The starting design is an antibody Fv, a paired heavy and light variable domain, modelled against a DUF1659 domain-containing protein from Bacillales.

Target sequence: MASEVMNSSQLRIEYNHGMDLDGKPIYKAKNYSNLKTTATPDDILNVSIAMAGLQQHELVVVQRNSNFDIVSE

Starting design: VH: EVQLVESGGGLVQPGGSLRLSCAASGFDLEYAFIHWVRQAPGKGLEWVARIDFFFGDTNYADSVKGRFTISADTSKNTAYLQMNSLRAEDTAVYYCARIYALGGILGMDYWGQGTLVTVSS VL: DIQMTQSPSSLSASVGDRVTITCRASQDISSKLAWYQQKPGKAPKLLIYSASSLQSGVPSRFSGSGSGTDFTLTISSLQPEDFATYYCQQYYNYLWTFGQGTKVEIK

Residues are numbered sequentially along each chain, not by an antibody numbering scheme. The binder's are marked heavy or light, and all others belong to the target. Every structure here is a prediction, and every outcome is computed from such structures rather than measured.

The Fv lies along a target helix that carries D43, V47, A50, M51 and L54. Heavy E30 forms a salt bridge with K36, heavy Y31 hydrogen-bonds to D43, and heavy F33 rests on the helix's nonpolar face. In CDR-H2, heavy F54 and F55 reach across the helix and the neighbouring loop and strands, while heavy D57 pairs with K30. Heavy I99 and L106 join light Y91 and W96 around L54, and light K32, Y92 and Y94 meet the loop residues Q55 and Q56 just beyond it.

The first trial, light Y91D, ranks worse than the starting design, which remains the incumbent, the best design so far. The tyrosine in CDR-L3 packs against L54, whereas the aspartate variant cannot be placed on the target with confidence. Its contacts are therefore unknown, but exchanging an aromatic ring for a short, charged group is plausibly costly beside a leucine.

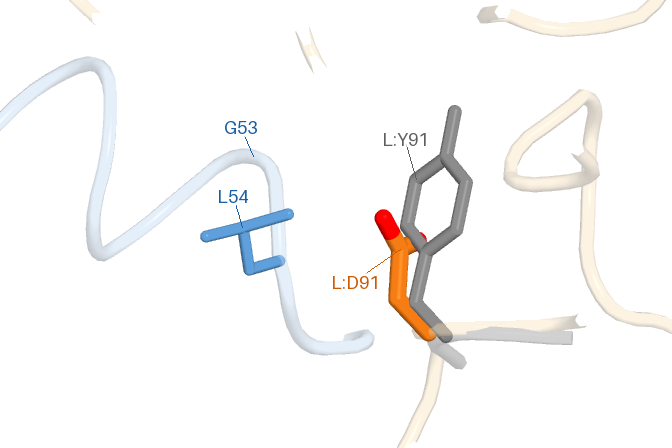
Light Y91D, overlaid on the earlier design's pose near target G53 and L54, with the old side chain in gray, the new one in orange and target residues in blue. Dashes in these pictures mark polar contacts in a single prediction; the text follows the consensus of the predictions, so the two can differ.

With heavy F55I, computed binding goes up, and the variant becomes the incumbent. The phenylalanine touches L11, Y32, L35, V47 and M51, where the strands meet the helix. Isoleucine keeps L11, Y32 and M51 but gives up L35 and V47, and heavy D57 loses its contact with M51. Since the smaller footprint is preferred, a compact, branched side chain may fit this hydrophobic spot more comfortably than a ring.

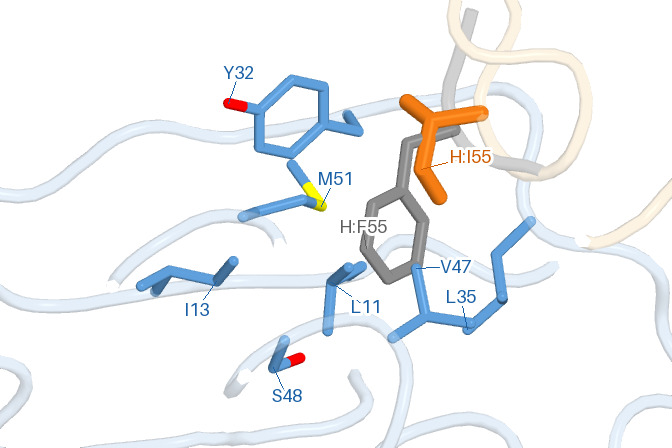
Heavy F55I among target L11, I13, Y32, L35, V47, S48 and M51.

Heavy G56V scores about level with the incumbent and is not retained. Neither residue makes a steady contact with the target from this CDR-H2 position, although the surroundings shift. Heavy D28 gains a salt bridge with K36, heavy Y31 leaves D43 for V47, and heavy F54 trades A39 for Y32. These gains and losses may simply cancel.

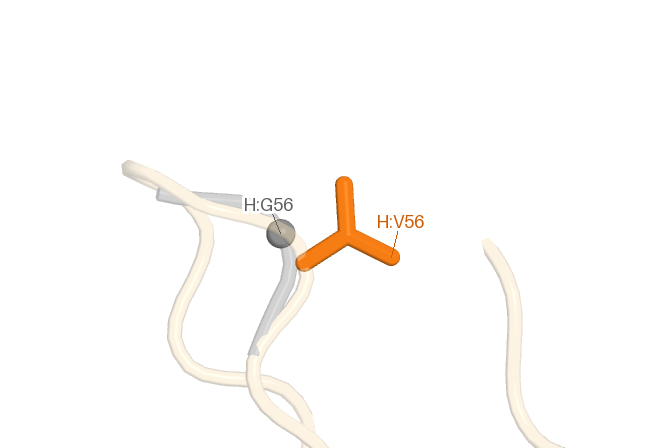
Heavy G56V, with the old binder overlaid on the new pose and no target residue near enough to be drawn.

The paired substitution heavy E30Q+Y31L ranks better and is carried forward. Glutamine gives up the glutamate's salt bridge with K36 and only grazes K36 and V47. Leucine still packs against D43 but cannot make the tyrosine's hydrogen bond, and heavy D28 now lies close to the like charge of D43. These CDR-H1 contacts do not explain the gain, and neither substitution can be credited alone. The pair does show that the lost polar interactions are dispensable in the prediction.

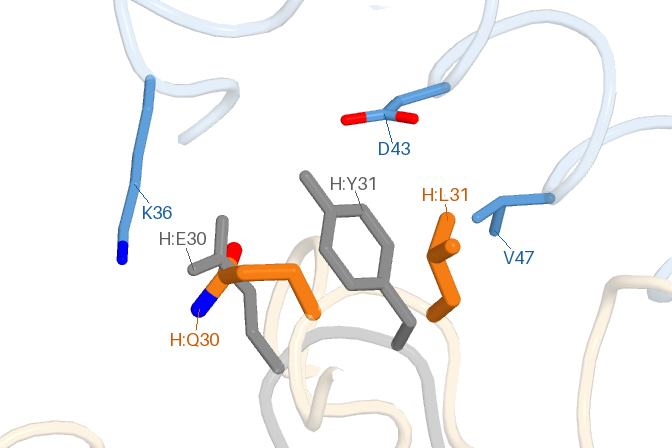
Heavy E30Q+Y31L beside target K36, D43 and V47.

Light W96M leaves computed binding essentially unchanged, so the incumbent keeps its tryptophan. The indole packs against L54, which methionine only brushes. Meanwhile heavy L106 picks up A50 and light Y92 gains a hydrogen bond to Q56. Those additions may compensate, or this CDR-L3 position may accept more than one kind of nonpolar side chain.

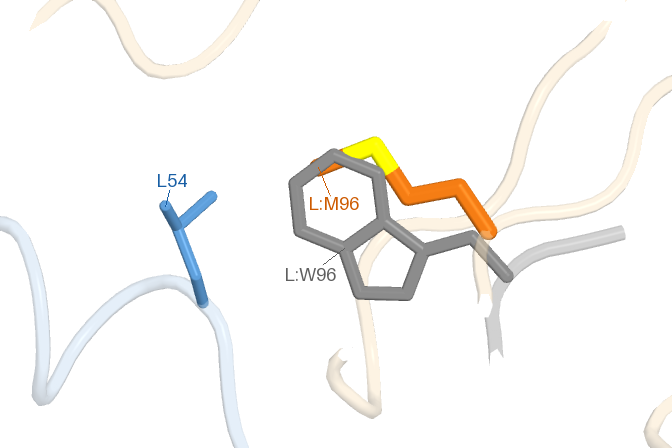
Light W96M next to target L54.

Heavy L106W scores below the incumbent. From CDR-H3, the leucine covers G53 and L54 at the end of the helix. Tryptophan keeps both, extends to I49 and A50, and donates a hydrogen bond to the A50 backbone. The added contacts bring no benefit, perhaps because the large, rigid ring fits this stretch of helix less well than leucine does.

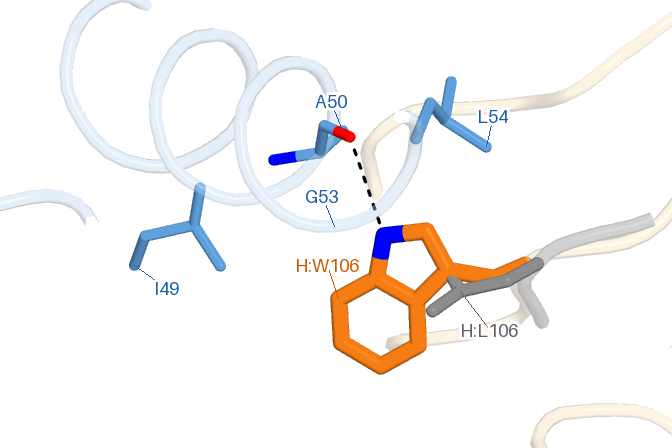
Heavy L106W against target I49, A50, G53 and L54.

Computed binding falls sharply with heavy I55F, which restores the original residue. In the incumbent, the isoleucine rests on Y32 and M51. Phenylalanine additionally reaches L11, I13 and V47, and heavy F33 gains V47 as well. The preference for isoleucine thus holds with the altered CDR-H1, which supports the inference that shape matters more here than reach.

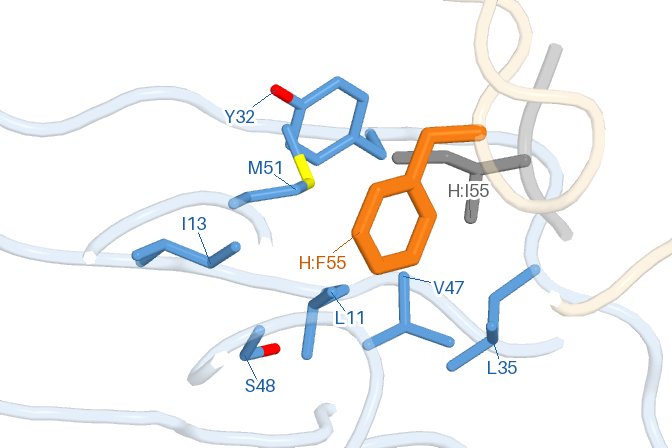
Heavy I55F amid target L11, I13, Y32, L35, V47, S48 and M51.

The next trial, heavy D57Y, ranks worse. Aspartate and tyrosine both pack against Y32 on the strand, so the ring finds no new partner, and the contacts leave the decline unexplained. An acidic residue may suit the neighbourhood of K30, although the starting design's salt bridge to that lysine is already absent from the incumbent.

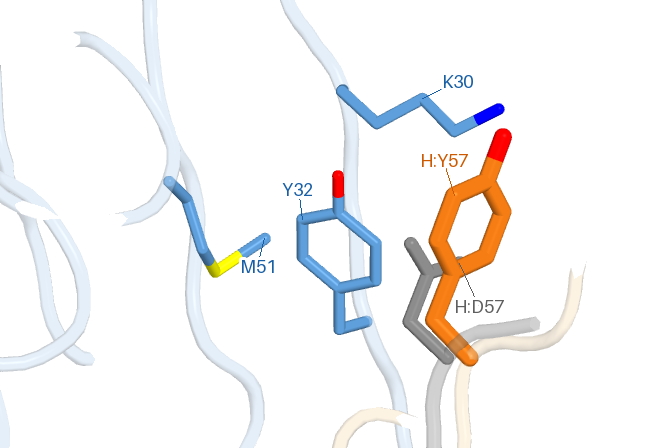
Heavy D57Y near target K30, Y32 and M51.

Heavy Q30T+L106Y scores far below the incumbent. Beforehand, the glutamine lightly touches K36 and V47 and the leucine packs against G53 and L54; afterwards, no reliable binding pose emerges. A poorly tolerated ring at heavy 106 would agree with the tryptophan result, but the threonine could also contribute, and the trial cannot separate them.

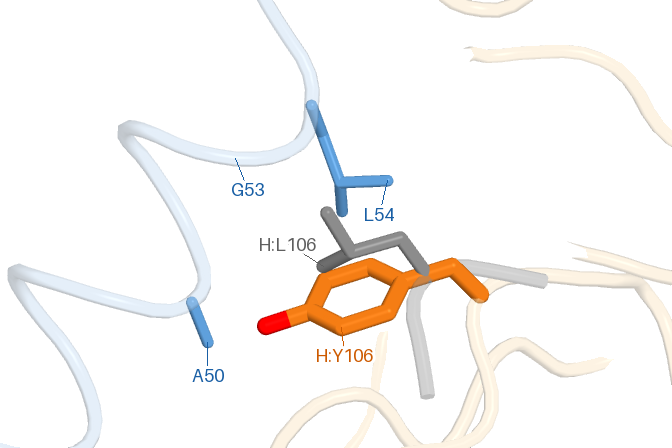
Heavy L106Y, one substitution of the pair, with target A50, G53 and L54.

With heavy L31K, computed binding goes down. Lysine packs against D43 as leucine does and adds a salt bridge to it, while the close approach of heavy D28 to D43 disappears. Both changes look electrostatically favorable, so the contacts do not account for the outcome. One possibility is that the ion pair fails to repay the cost of drawing water away from its charges.

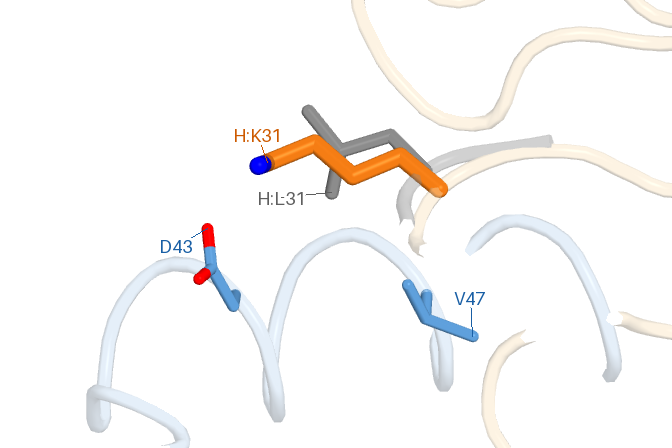
Heavy L31K beside target D43 and V47.

Heavy D52T ranks better and takes over as the incumbent. The aspartate in CDR-H2 makes only glancing contact with M51, and the threonine lies just as lightly against V47 and M51. With so little new packing, the likelier benefit is the removal of a charge from beside the helix's nonpolar face. Threonine keeps a polar hydroxyl while offering a methyl group to these surroundings.

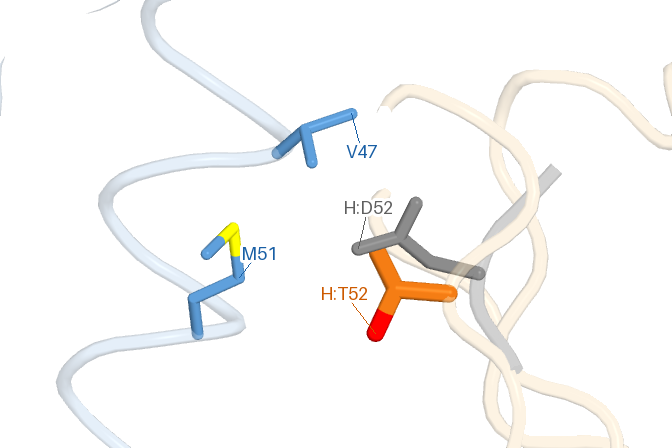
Heavy D52T near target V47 and M51.

A large drop in computed binding follows heavy I55W. Like phenylalanine, tryptophan adds L11, I13 and V47 to the isoleucine's contacts with Y32 and M51, and heavy F33 again gains V47. The two aromatic residues give the same pattern, which suggests that wedging a ring between helix and strands is unfavorable despite the extra surface it covers.

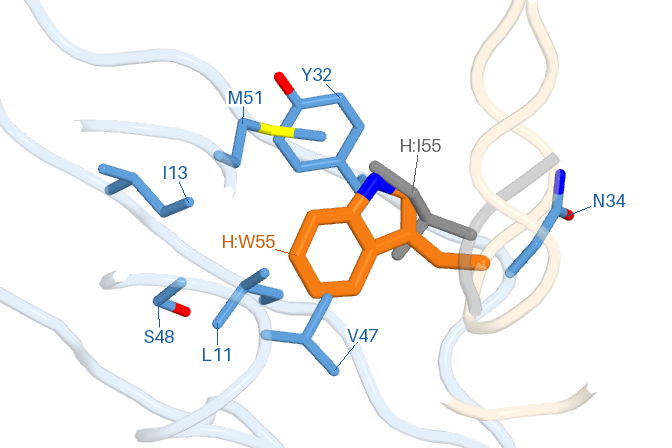
Heavy I55W among target L11, I13, Y32, N34, V47, S48 and M51.

Heavy I55L also scores below the incumbent, though by less than the aromatic residues. Leucine retains Y32 and M51 and adds L11, while heavy A101 gains N46 and light Y92 a hydrogen bond to Q56. Because leucine and isoleucine are isomers, size alone cannot explain the preference. Branching at the beta carbon may give isoleucine a better fit or help set the conformation of CDR-H2.

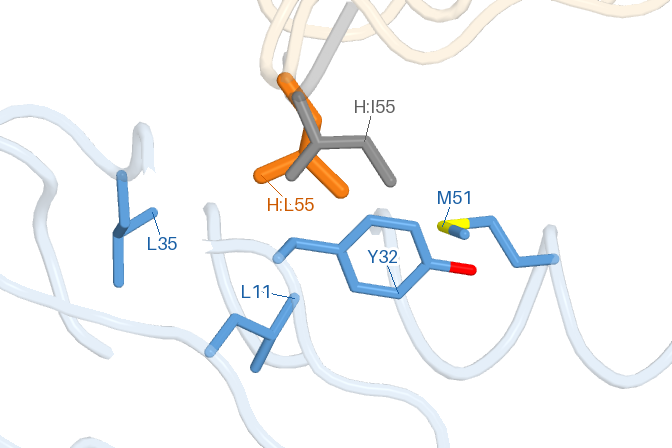
Heavy I55L with target L11, Y32, L35 and M51.

The converse exchange, heavy L106I, ranks worse too. Isoleucine still touches L54 but loses G53. Glycine leaves the helix backbone exposed, and leucine, which branches farther from its own backbone, may be better shaped to cover that shallow spot. Taken with the tryptophan result, this points to a need for close fit rather than general hydrophobicity.

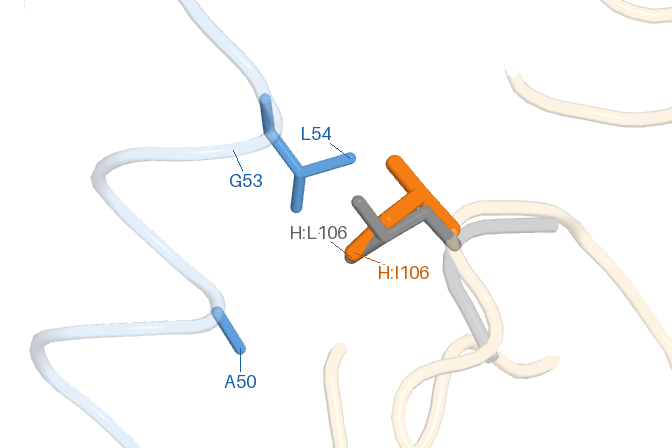
Heavy L106I against target A50, G53 and L54.

Heavy F33I lowers computed binding. The phenylalanine in CDR-H1 lies across A50, M51 and L54, whereas isoleucine loses A50 and only skims the other two. A new contact between heavy A101 and N46 does not make up the difference. This position appears to need the breadth of a ring to span neighbouring turns of the helix.

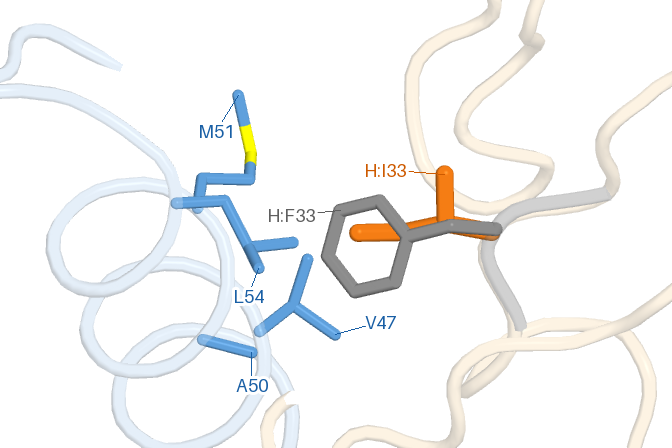
Heavy F33I facing target V47, A50, M51 and L54.

Heavy F54D ranks far worse than the incumbent. The phenylalanine nests between L35 and A39 in the loop and D43, I44 and V47 on the helix, and the aspartate variant yields no dependable pose. The substitution probably does double harm, emptying a largely hydrophobic site and bringing a negative charge close to D43.

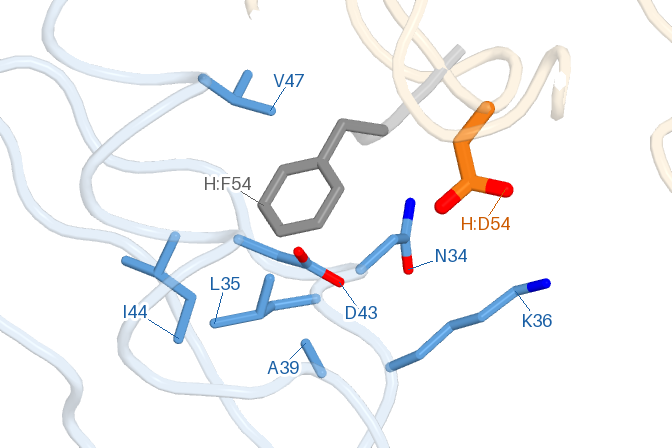
Heavy F54D, overlaid on the earlier design's pose among target N34, L35, K36, A39, D43, I44 and V47.

With heavy I99T, computed binding goes down steeply. The isoleucine in CDR-H3 packs against L54, but threonine holds no steady target contact, and light Y91 loses L54 as well. Threonine is also beta-branched, yet it is shorter and polar. The loss on both chains suggests that the isoleucine helps organize the nonpolar cluster around L54.

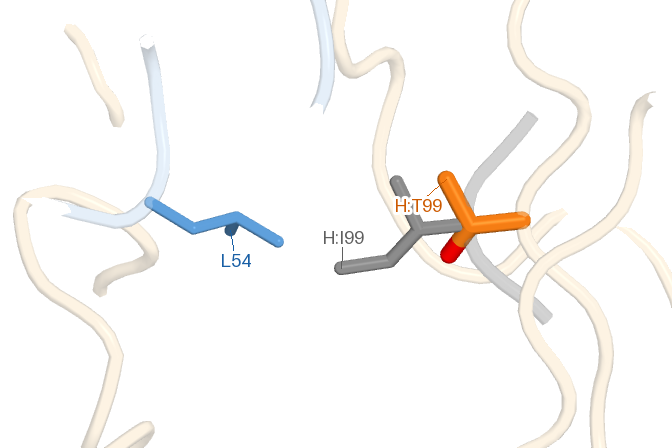
Heavy I99T next to target L54.

The best design overall is therefore the one reached with heavy D52T, which carries heavy E30Q+Y31L+D52T+F55I and an unchanged light chain. It ranks far better than the starting design, although its interface is predicted with only moderate confidence.

Final design: VH: EVQLVESGGGLVQPGGSLRLSCAASGFDLQLAFIHWVRQAPGKGLEWVARITFFIGDTNYADSVKGRFTISADTSKNTAYLQMNSLRAEDTAVYYCARIYALGGILGMDYWGQGTLVTVSS VL: DIQMTQSPSSLSASVGDRVTITCRASQDISSKLAWYQQKPGKAPKLLIYSASSLQSGVPSRFSGSGSGTDFTLTISSLQPEDFATYYCQQYYNYLWTFGQGTKVEIK

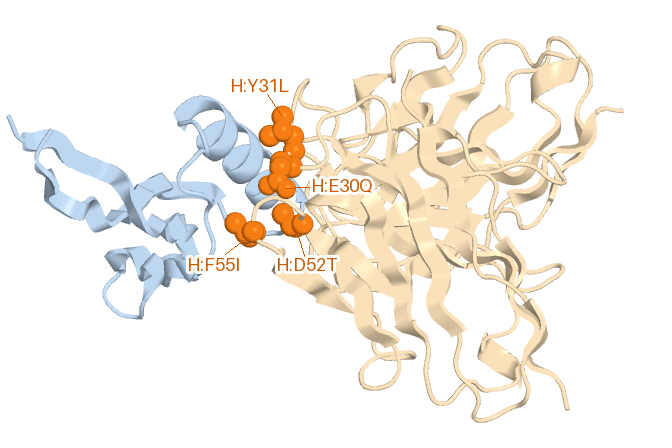
The whole final complex, with the target in pale blue, the binder in pale orange and side chains that differ from the start as orange spheres.

For this target, the predictions favor closely fitted nonpolar side chains along the helix from D43 to L54. Phenylalanine suits heavy 54, between loop and helix, and heavy 33, across A50, M51 and L54. Around L54 they favor isoleucine at heavy 99, leucine at heavy 106 and tyrosine at light 91, while light 96 accepts tryptophan or methionine. Against Y32 and M51, heavy 55 does best with isoleucine, with threonine preferred to aspartate at heavy 52 and aspartate to tyrosine at heavy 57. Glutamine and leucine work together at heavy 30 and 31. Light K32 and Y92 retain hydrogen bonds to the backbone of G53, Q55 and Q56, though no trial tests their importance.

The predictions disfavor charged or polar replacements at heavy 54, heavy 99 and light 91, lysine at heavy 31, aromatic bulk at heavy 55 and 106, and swaps between leucine and isoleucine at those two positions. On this surface, an extra contact, hydrogen bond or salt bridge is not in itself a sign of stronger predicted binding.